A nanobody against a cyanobacterial thioredoxin

The target was thioredoxin from an unclassified member of the Cyanobacteriota: MSQVIHVDESNFPSVVVESDIPVVLDFYAPWCGPCRRLAPELDKLAVEFAGSVKIVKVNVDENSKLADAYQVRGLPTILFMKDGEVVDQHAGLLSLAQLRSYVLRLQ

The starting nanobody, numbered sequentially along its chain, was: DVQLVESGGGVVQPGGSLRLSCVASGYTLNLNEWGWYRQAPGKEREKVAHILAGLYERYADSAKGRFTISRDESKNTVYLQMNSLRPEDTAAYYCRARTGGGIIFYWGQGTLVTVSS

Here is the predicted structure of the unmutated complex.
């Protein structure tokens, strides 16, 4: 069961910026092969850290303003956020073990 | 290298207004995330206002309704308009900037605001 949240410009402030818990923010596109490989790992991460972290995805084809504001240059780009601010980032695919490591540092 | 210089601080009576400015120079391309922070003597630095250009503005509860953050993109300048000032707003005010998505913060040296009757 996926707990991954999809956002657009209209709900981004309430879901991400105003979040009371850390956020893992994935910028992706449907045509991006590595993004499709990342998706099931994010689903697992969302289940594993339910209540402790939000896993959020933004489709860059539909949300170019968000991608531009965060200077997204390649896909996937994963932002690790606390209190509405980016504290770490990674461009490219990550394994579940690597994702866990980033999330634990958010705690 | 990016440098931030704050200005506009001073002494003002309660109920007064001040407008702080923060000018960025150097490699300022893509600076689009800005914040104002303050630190009163003996207290921890606290966020007052935050803007990510084109997306959102947020304010600390103590600033809501009284302070407004704004940006002049053409001048690489961010402002903090402070109205209805109170003695508890007395602090050094610092500007902070970065590129959105980046993890490197640039800080100014601060400008002093004193609100006294």
């Amino acid at each position: 069961m996926s707990q991954v949240i999809h956002v657009d410009e209209s709900n981004f402030p309430s879901v991400v910026v105003e979040s009371d818990i850390p956020v893992v923010l994935d910028f992706y596109a449907p045509w991006c092969g590595p993004c499709r490989r990342l998706a099931p790992e994010l689903d697992k991460l969302a289940v594993e850290f339910a209540g402790s972290v939000k896993i959020v995805k933004v489709n860059v084809d539909e949300n170019s303003k968000l991608a531009d504001a965060y200077q997204v240059r390649g896909l996937p780009t994963i932002l690790f956020m606390k209190d509405g601010e980016v504290v770490d980032q990674h461009a490219g695919l990550l394994s579940l073990a690597q994702l866990r490591s980033y999330v634990l540092r958010l705690q | 290298d990016v440098q931030l210089v704050e200005s506009g601080g001073g002494v003002v009576q309660p109920g007064g207004s001040l407008r702080l400015s923060c000018v960025a120079s150097g490699y300022t391309l893509n600076l689009n995330e800005w914040g104002w922070y303050r630190q009163a003597p003996g207290k921890e630095r606290e966020k007052v206002a935050h803007i990510l250009a084109g997306l959102y503005e947020r304010y600390a509860d103590s600033a809501k309704g009284r302070f407004t953050i704004s940006r002049d993109e053409s001048k690489n300048t961010v402002y903090l308009q402070m109205n209805s000032l109170r003695p508890e707003d007395t602090a050094a005010y610092y500007c902070r900037a970065r590129t959105g998505g980046g993890i490197i913060f640039y800080w100014g040296q601060g400008t002093l605001v004193t609100v006294s009757s």

The structures were modeled, and every effect on binding is a prediction rather than a measurement.

1. The first mutant combined L52M in CDR2 with R98W and I103F in CDR3. Leu52 had packed against target Ala69 and Tyr70, Arg98 had lain against target Val86 and hydrogen-bonded to its backbone, and Ile103 had rested on target Asp88. Predicted binding was far weaker, so the starting design remained the baseline. No reliable complex emerged. Tryptophan could not reproduce arginine's reach and charge, but any of the three mutations could have been responsible.

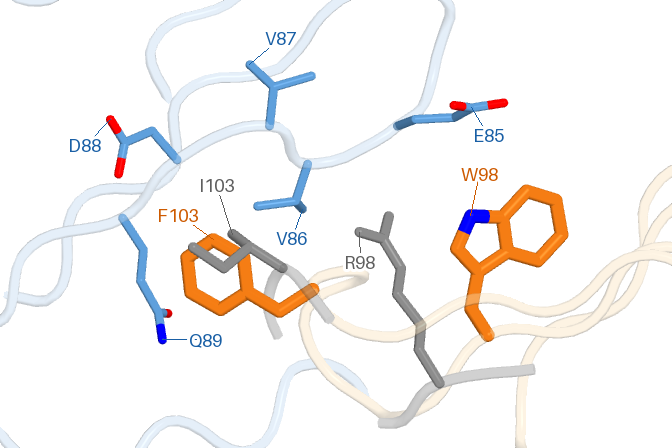
I103F and R98W beside target Glu85 through Gln89, with old side chains gray, new ones orange and target residues blue. Each close-up shows one of several predicted models, with close polar atoms joined by dashes; a bond that most other predictions lack is treated as absent in the text.

2. I103L alone changed the CDR3 residue that rested on target Asp88. Predicted affinity rose, and this mutant became the baseline. Leucine kept that contact and also reached target Val87. Since the two side chains are isomers, moving the branch point outward probably gave a better fit against this strand.

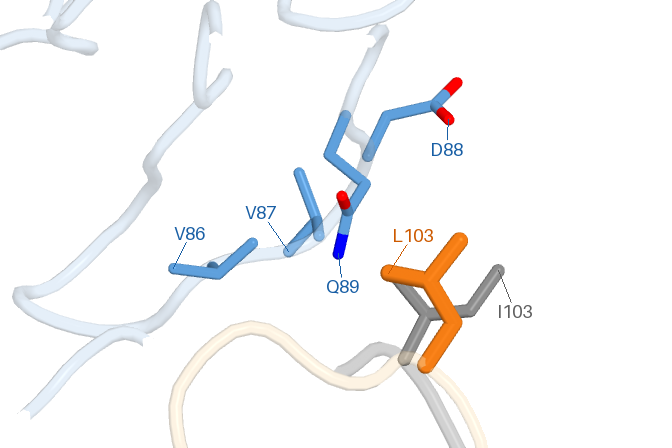
I103L with target Val86, Val87, Asp88 and Gln89.

3. L52V, A53L and R58K all lay in CDR2. Leu52 had packed on target Tyr70, Ala53 had grazed target Ala69, and Arg58 had hydrogen-bonded to the target backbone at Val17 and Asp83. The calculation disfavored the mutant, and it was dropped. Val52 shifted to target Val17, Leu53 covered target Phe12, Ala69 and Tyr70, and Lys58 held Val17 but not Asp83. Binder His50 gained a hydrogen bond to target Glu85, while binder Leu55 lost target Ala69. The losses may have outweighed the added packing.

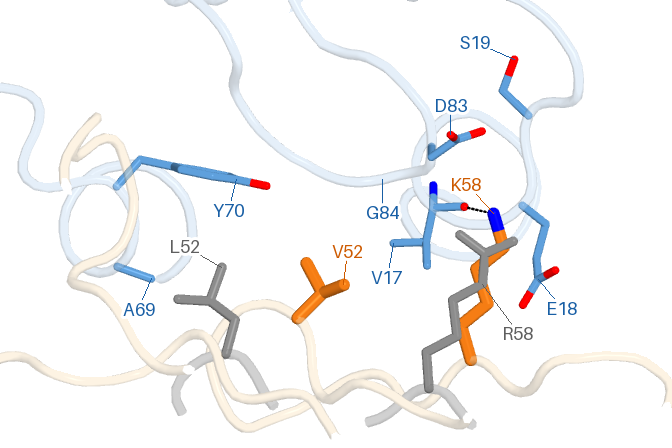
R58K and L52V near target Val17, Tyr70 and Asp83.

4. Here E33T in CDR1 accompanied L52V and A53L. Glu33 had sat close to the like charge of target Glu85, with Leu52 on target Tyr70 and Ala53 just reaching target Ala69. Predicted binding was essentially unchanged, and the baseline stood. Thr33 made no lasting contact, but binder Arg98 now formed a salt bridge with target Glu85. Val52 met target Val17, and Leu53 covered target Ala69 and Tyr70. Binder Leu55 lost target Ala69, and binder Leu103 traded target Asp88 for Val86. Relief of repulsion may have been offset by this repacking.

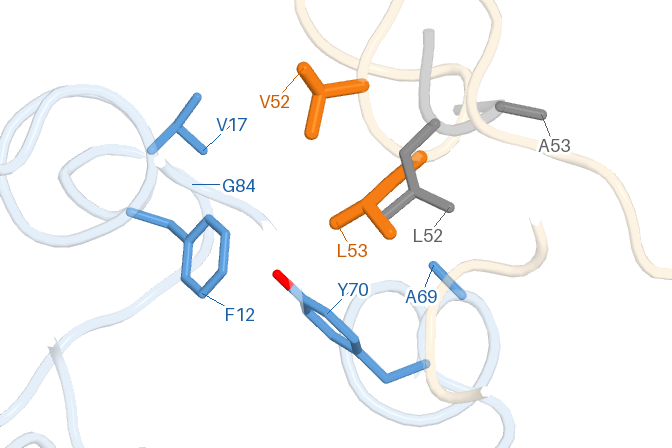
A53L and L52V near target Phe12, Val17, Ala69 and Tyr70.

5. This mutant carried N30Y, Y56W and the reversion L103I. Asn30 in CDR1 had touched target Gln71, and Leu103 had lain on target Val87 and Asp88. Tyr56 in CDR2 had packed on target Val17 and hydrogen-bonded to the backbone of target Gly84. By the model, the mutant was less likely to bind, and it was set aside. Tyr30 added a backbone hydrogen bond to target Gln71, and Ile103 kept both neighbors. Trp56 reached target Phe12 but gave up the Gly84 bond. That loss and the return to isoleucine were both plausible costs.

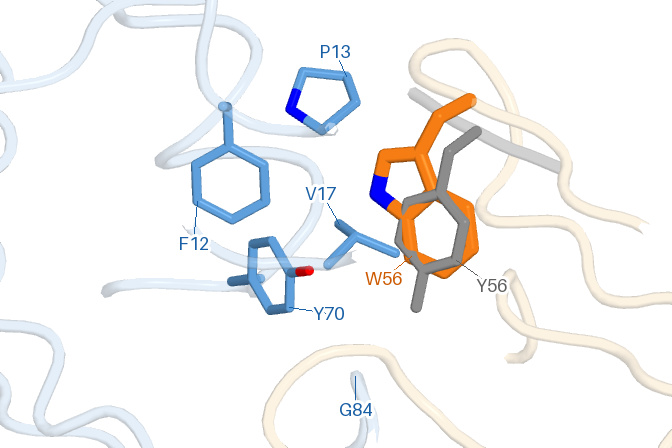
Y56W with target Phe12, Pro13, Val17, Tyr70 and Gly84.

6. E57T replaced a CDR2 glutamate that had no persistent contact with the target. Predicted affinity hardly moved, and the mutation was not kept. Threonine made no steady contact either, suggesting that this side chain lay outside the working interface.

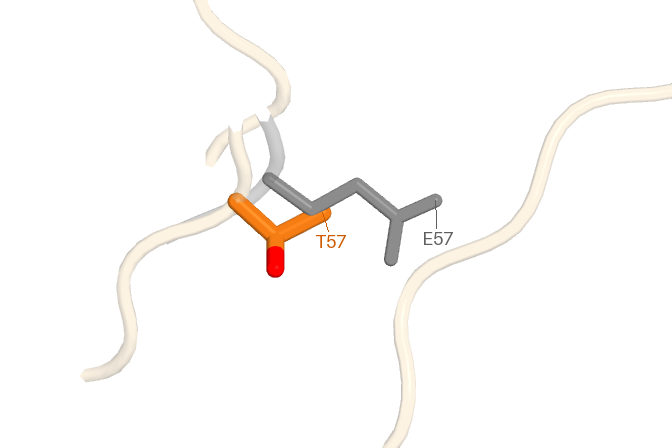
E57T, with no target residue near enough to draw.

7. N32Y altered a CDR1 asparagine that had hydrogen-bonded to the backbone of target Ala69. The calculation strongly disfavored it, leaving the baseline in place. The model found no convincing pose. Tyrosine's long, rigid ring may have been too large for a position so close to the target helix.

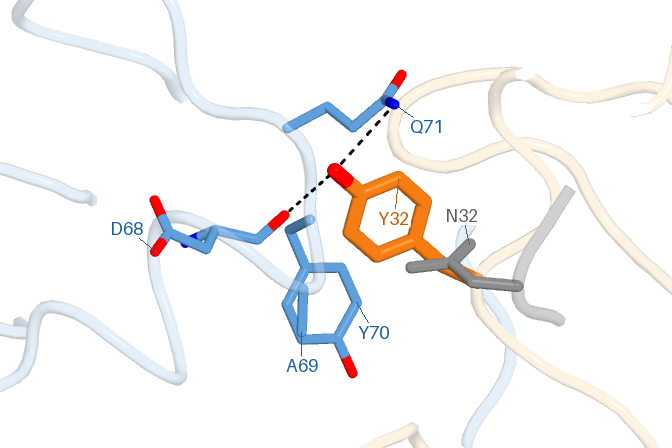
N32Y beside target Asp68, Ala69, Tyr70 and Gln71.

8. G100E put a charged side chain on a CDR3 glycine that had skimmed target Ala69, Tyr70 and Gln71. Predicted affinity fell sharply, and the mutant was discarded. With no dependable pose, the cause was uncertain, but a long acidic side chain probably had neither room nor a compensating charge here.

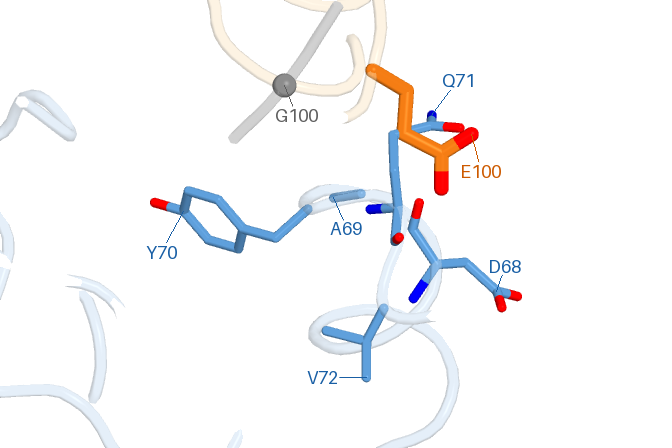
G100E laid onto the earlier pose, beside target Asp68 through Val72.

9. G100V, G101H and F105Y came together in CDR3. Gly100 had skimmed target Ala69 through Gln71, the Gly101 backbone had hydrogen-bonded to target Gln89, and Phe105 had just reached target Glu85. The model judged this mutant much less likely to bind, so the baseline held. It could not be placed reliably on the target. A branched side chain next to a ring may have crowded the loop tip, although F105Y could also have contributed.

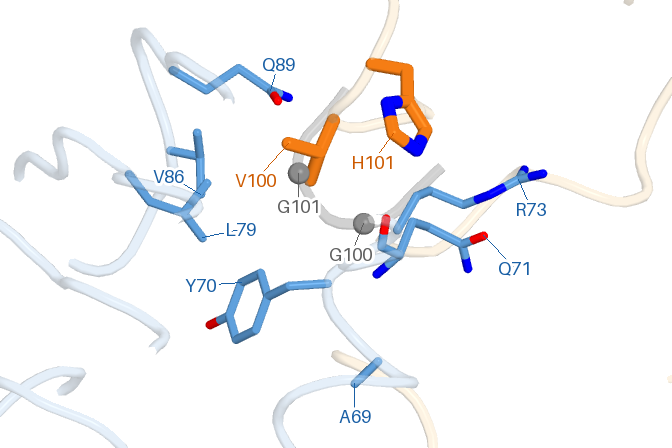
G101H and G100V laid onto the earlier pose, near target Tyr70, Gln71, Val86 and Gln89.

10. A53L and R58I in CDR2 were joined by L103F in CDR3. Ala53 had grazed target Ala69, Arg58 had bonded to the target backbone at Val17 and Asp83, and Leu103 had packed on target Val87 and Asp88. Predicted binding weakened greatly, and none of the mutations was retained. There was no credible complex to inspect. Isoleucine could not supply arginine's side-chain hydrogen bonds, and Phe103 had also appeared in the first mutant, so both were suspects.

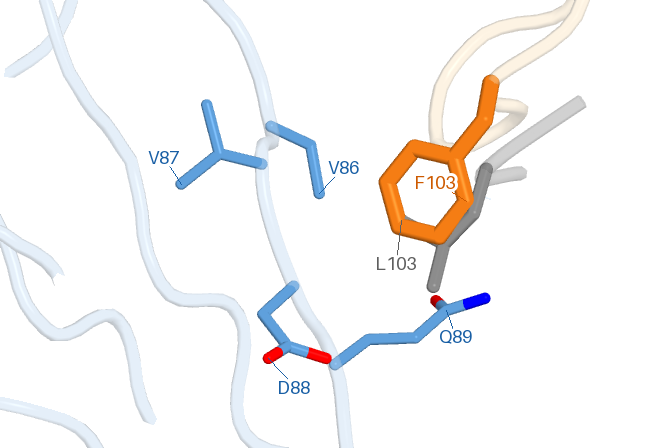
L103F with target Val86 through Gln89.

11. L52V was next combined with G100A and G102Y in CDR3. Leu52 had packed on target Tyr70, while Gly100 had lightly touched target Ala69 through Gln71, and Gly102 target Gln89. The mutant was heavily disfavored by the calculation and was dropped. No trustworthy pose was obtained, leaving no contacts to explain the result.

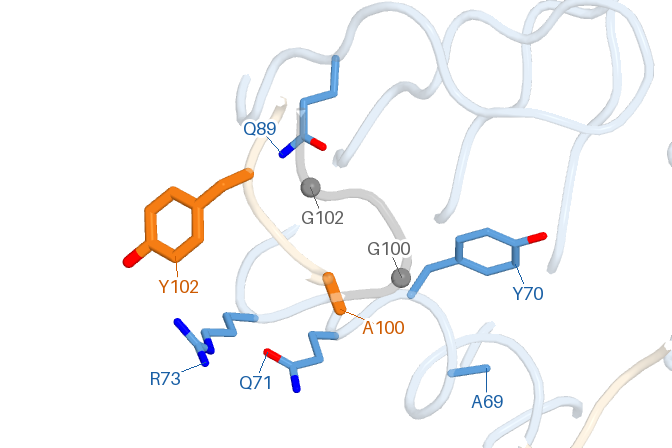
G100A and G102Y near target Ala69, Tyr70, Gln71 and Gln89.

12. This mutant paired L55F in CDR2 with R96L and R98Y in CDR3. Leu55 had packed on target Leu66 and Ala69, Arg96 had formed a salt bridge with target Glu85, and Arg98 had bonded to the backbone of target Val86. Predicted affinity dropped steeply, and the baseline was retained. The model settled on no clear complex. Removing both positive charges beside an acidic strand was a likely cause, though the effect of Phe55 could not be separated.

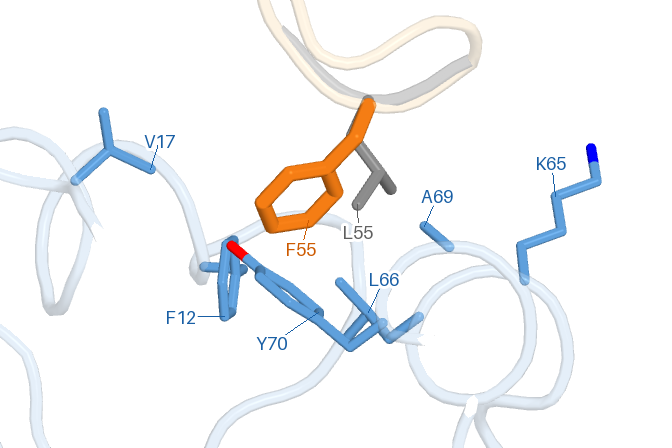
L55F laid onto the earlier pose, near target Phe12, Val17, Leu66 and Ala69.

13. G100A and G102Y returned, now with N30G in CDR1. Asn30 had packed on target Gln71, and the two glycines had made only glancing contacts, with target Ala69 through Gln71 and with Gln89. The calculation rated the mutant about level with the baseline, which stayed. Ala100 packed on target Tyr70 and Tyr102 on target Gln71, perhaps balancing the loss of position 30's contact and of binder Gly101's bond to target Gln89. The same CDR3 pair had fared far worse in mutant 11, so its companion mutation evidently mattered.

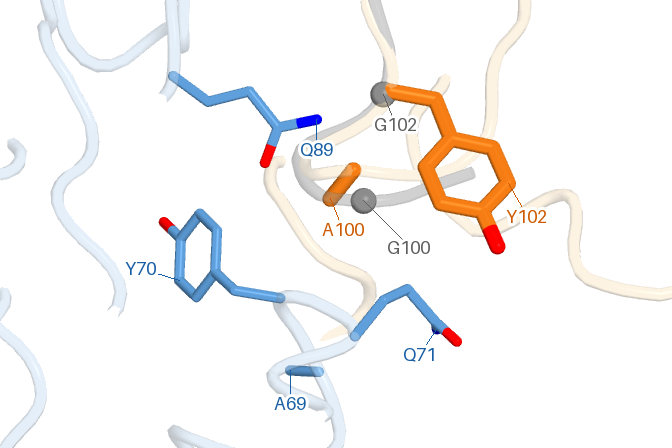
G100A and G102Y with target Ala69, Tyr70, Gln71 and Gln89.

14. E33T, L52V and R58K were combined. Glu33 had lain near target Glu85, Leu52 on target Tyr70, and Arg58 had bonded to the target backbone at Val17 and Asp83. Predicted binding was stronger, making this the new baseline. Thr33 had no steady contact, and Val52 moved to target Val17. Lys58 kept the Val17 bond, packed on target Val17 and Glu18, and formed a salt bridge with target Asp83. The binder's framework Lys47 also engaged Asp83, and its Tyr56 bonded to the backbone of target Glu9. Better charge matching was a plausible reason. Mutants 3 and 4 had each carried two of these mutations with A53L and had not improved, so no single mutation could take the credit.

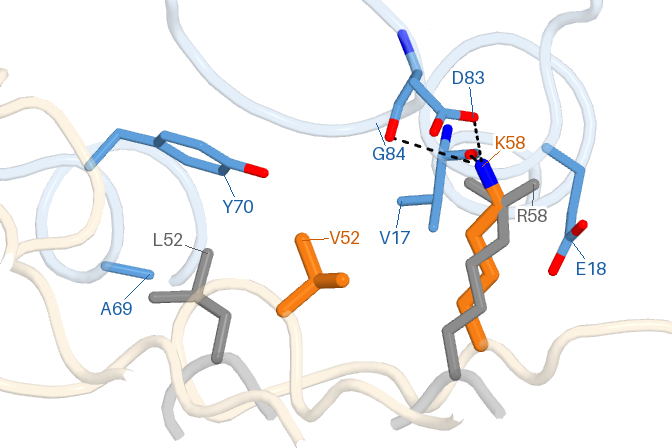
R58K and L52V with target Val17, Glu18, Tyr70 and Asp83.

15. N32L in CDR1 came with G100A and G101N in CDR3. Asn32 had bonded to the backbone of target Ala69. The backbones of both glycines had bonded to target Gln71, and that of Gly101 also to target Gln89. The calculation favored the mutant, and it became the baseline. Leu32 packed on target Tyr70 and Val86, and Ala100 on target Gln71. Asn101 lay against target Gln89 and made a backbone-to-backbone hydrogen bond with target Asp88. Binder Leu31 gained a backbone bond to target Gln71, and binder Thr33 and His50 packed on target Glu85, although some contacts with target Asp83 and Val17 were lost. New nonpolar burial and backbone pairing probably outweighed the bonds given up.

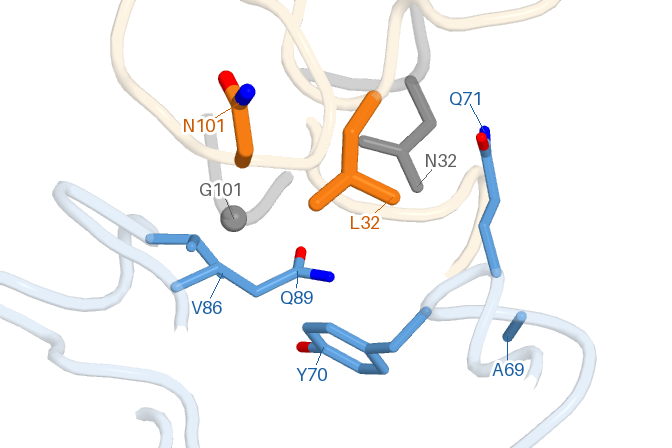
G101N and N32L near target Tyr70, Gln71, Val86 and Gln89, with the old binder laid onto the new pose.

16. G102I replaced a CDR3 glycine that had brushed target Val86, Val87 and Asp88. The mutant was far less likely to bind, by the model, and was not kept. Ile102 made no steady contact, and binder Arg98, Ala100 and Asn101 lost their packing on target Val87, Gln71 and Gln89, respectively. Because tyrosine had been tolerated here in mutant 13, size alone seemed an insufficient explanation. Isoleucine's branching near the backbone may have distorted the remodeled loop.

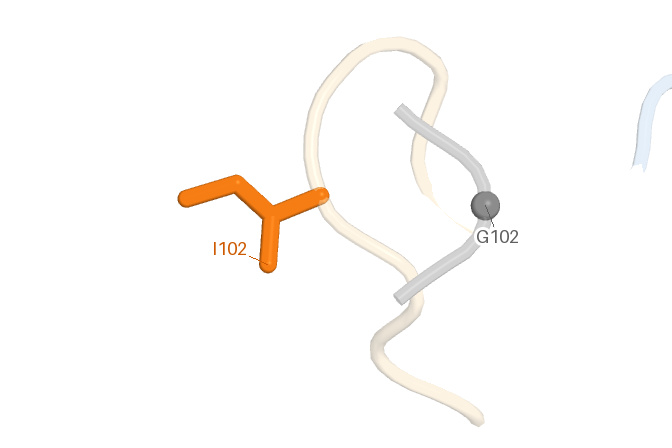
G102I, with the old binder laid onto the new pose and no target residue near enough to draw.

The best design was mutant 15, which carried N32L, E33T, L52V, R58K, G100A, G101N and I103L. Its predicted binding was far stronger than that of the start, and its interface was modeled with confidence.

Its sequence was: DVQLVESGGGVVQPGGSLRLSCVASGYTLNLLTWGWYRQAPGKEREKVAHIVAGLYEKYADSAKGRFTISRDESKNTVYLQMNSLRPEDTAAYYCRARTANGLIFYWGQGTLVTVSS

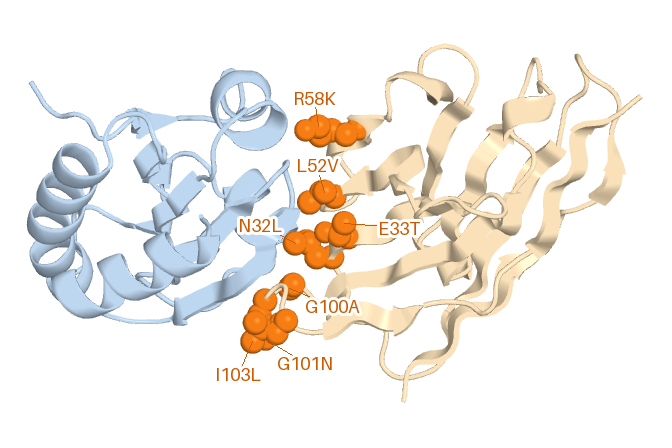
The final complex, with the target pale blue, the binder pale orange and side chains that differ from the start as orange spheres.

The predictions favored positive charge facing target Asp83 and Glu85, supplied by binder Lys47, Lys58, Arg96 and Arg98, with a neutral residue at binder position 33. The target's helical patch of Phe12, Pro13, Val17, Leu66, Ala69 and Tyr70 was covered by binder Tyr56 and the compact Val52 and Ala53, while Leu32 spanned target Tyr70 and Val86. The CDR1 backbone held target Gln71. In CDR3, the favored arrangement was a small Ala100, Asn101 pairing with the target backbone, glycine at 102 and leucine at 103. The calculations argued against tyrosine at binder position 32, glutamate at 100 and isoleucine at 102. Less directly, since these came only in combinations, they also discouraged phenylalanine at 103 and removing the positive charge at 58, 96 or 98.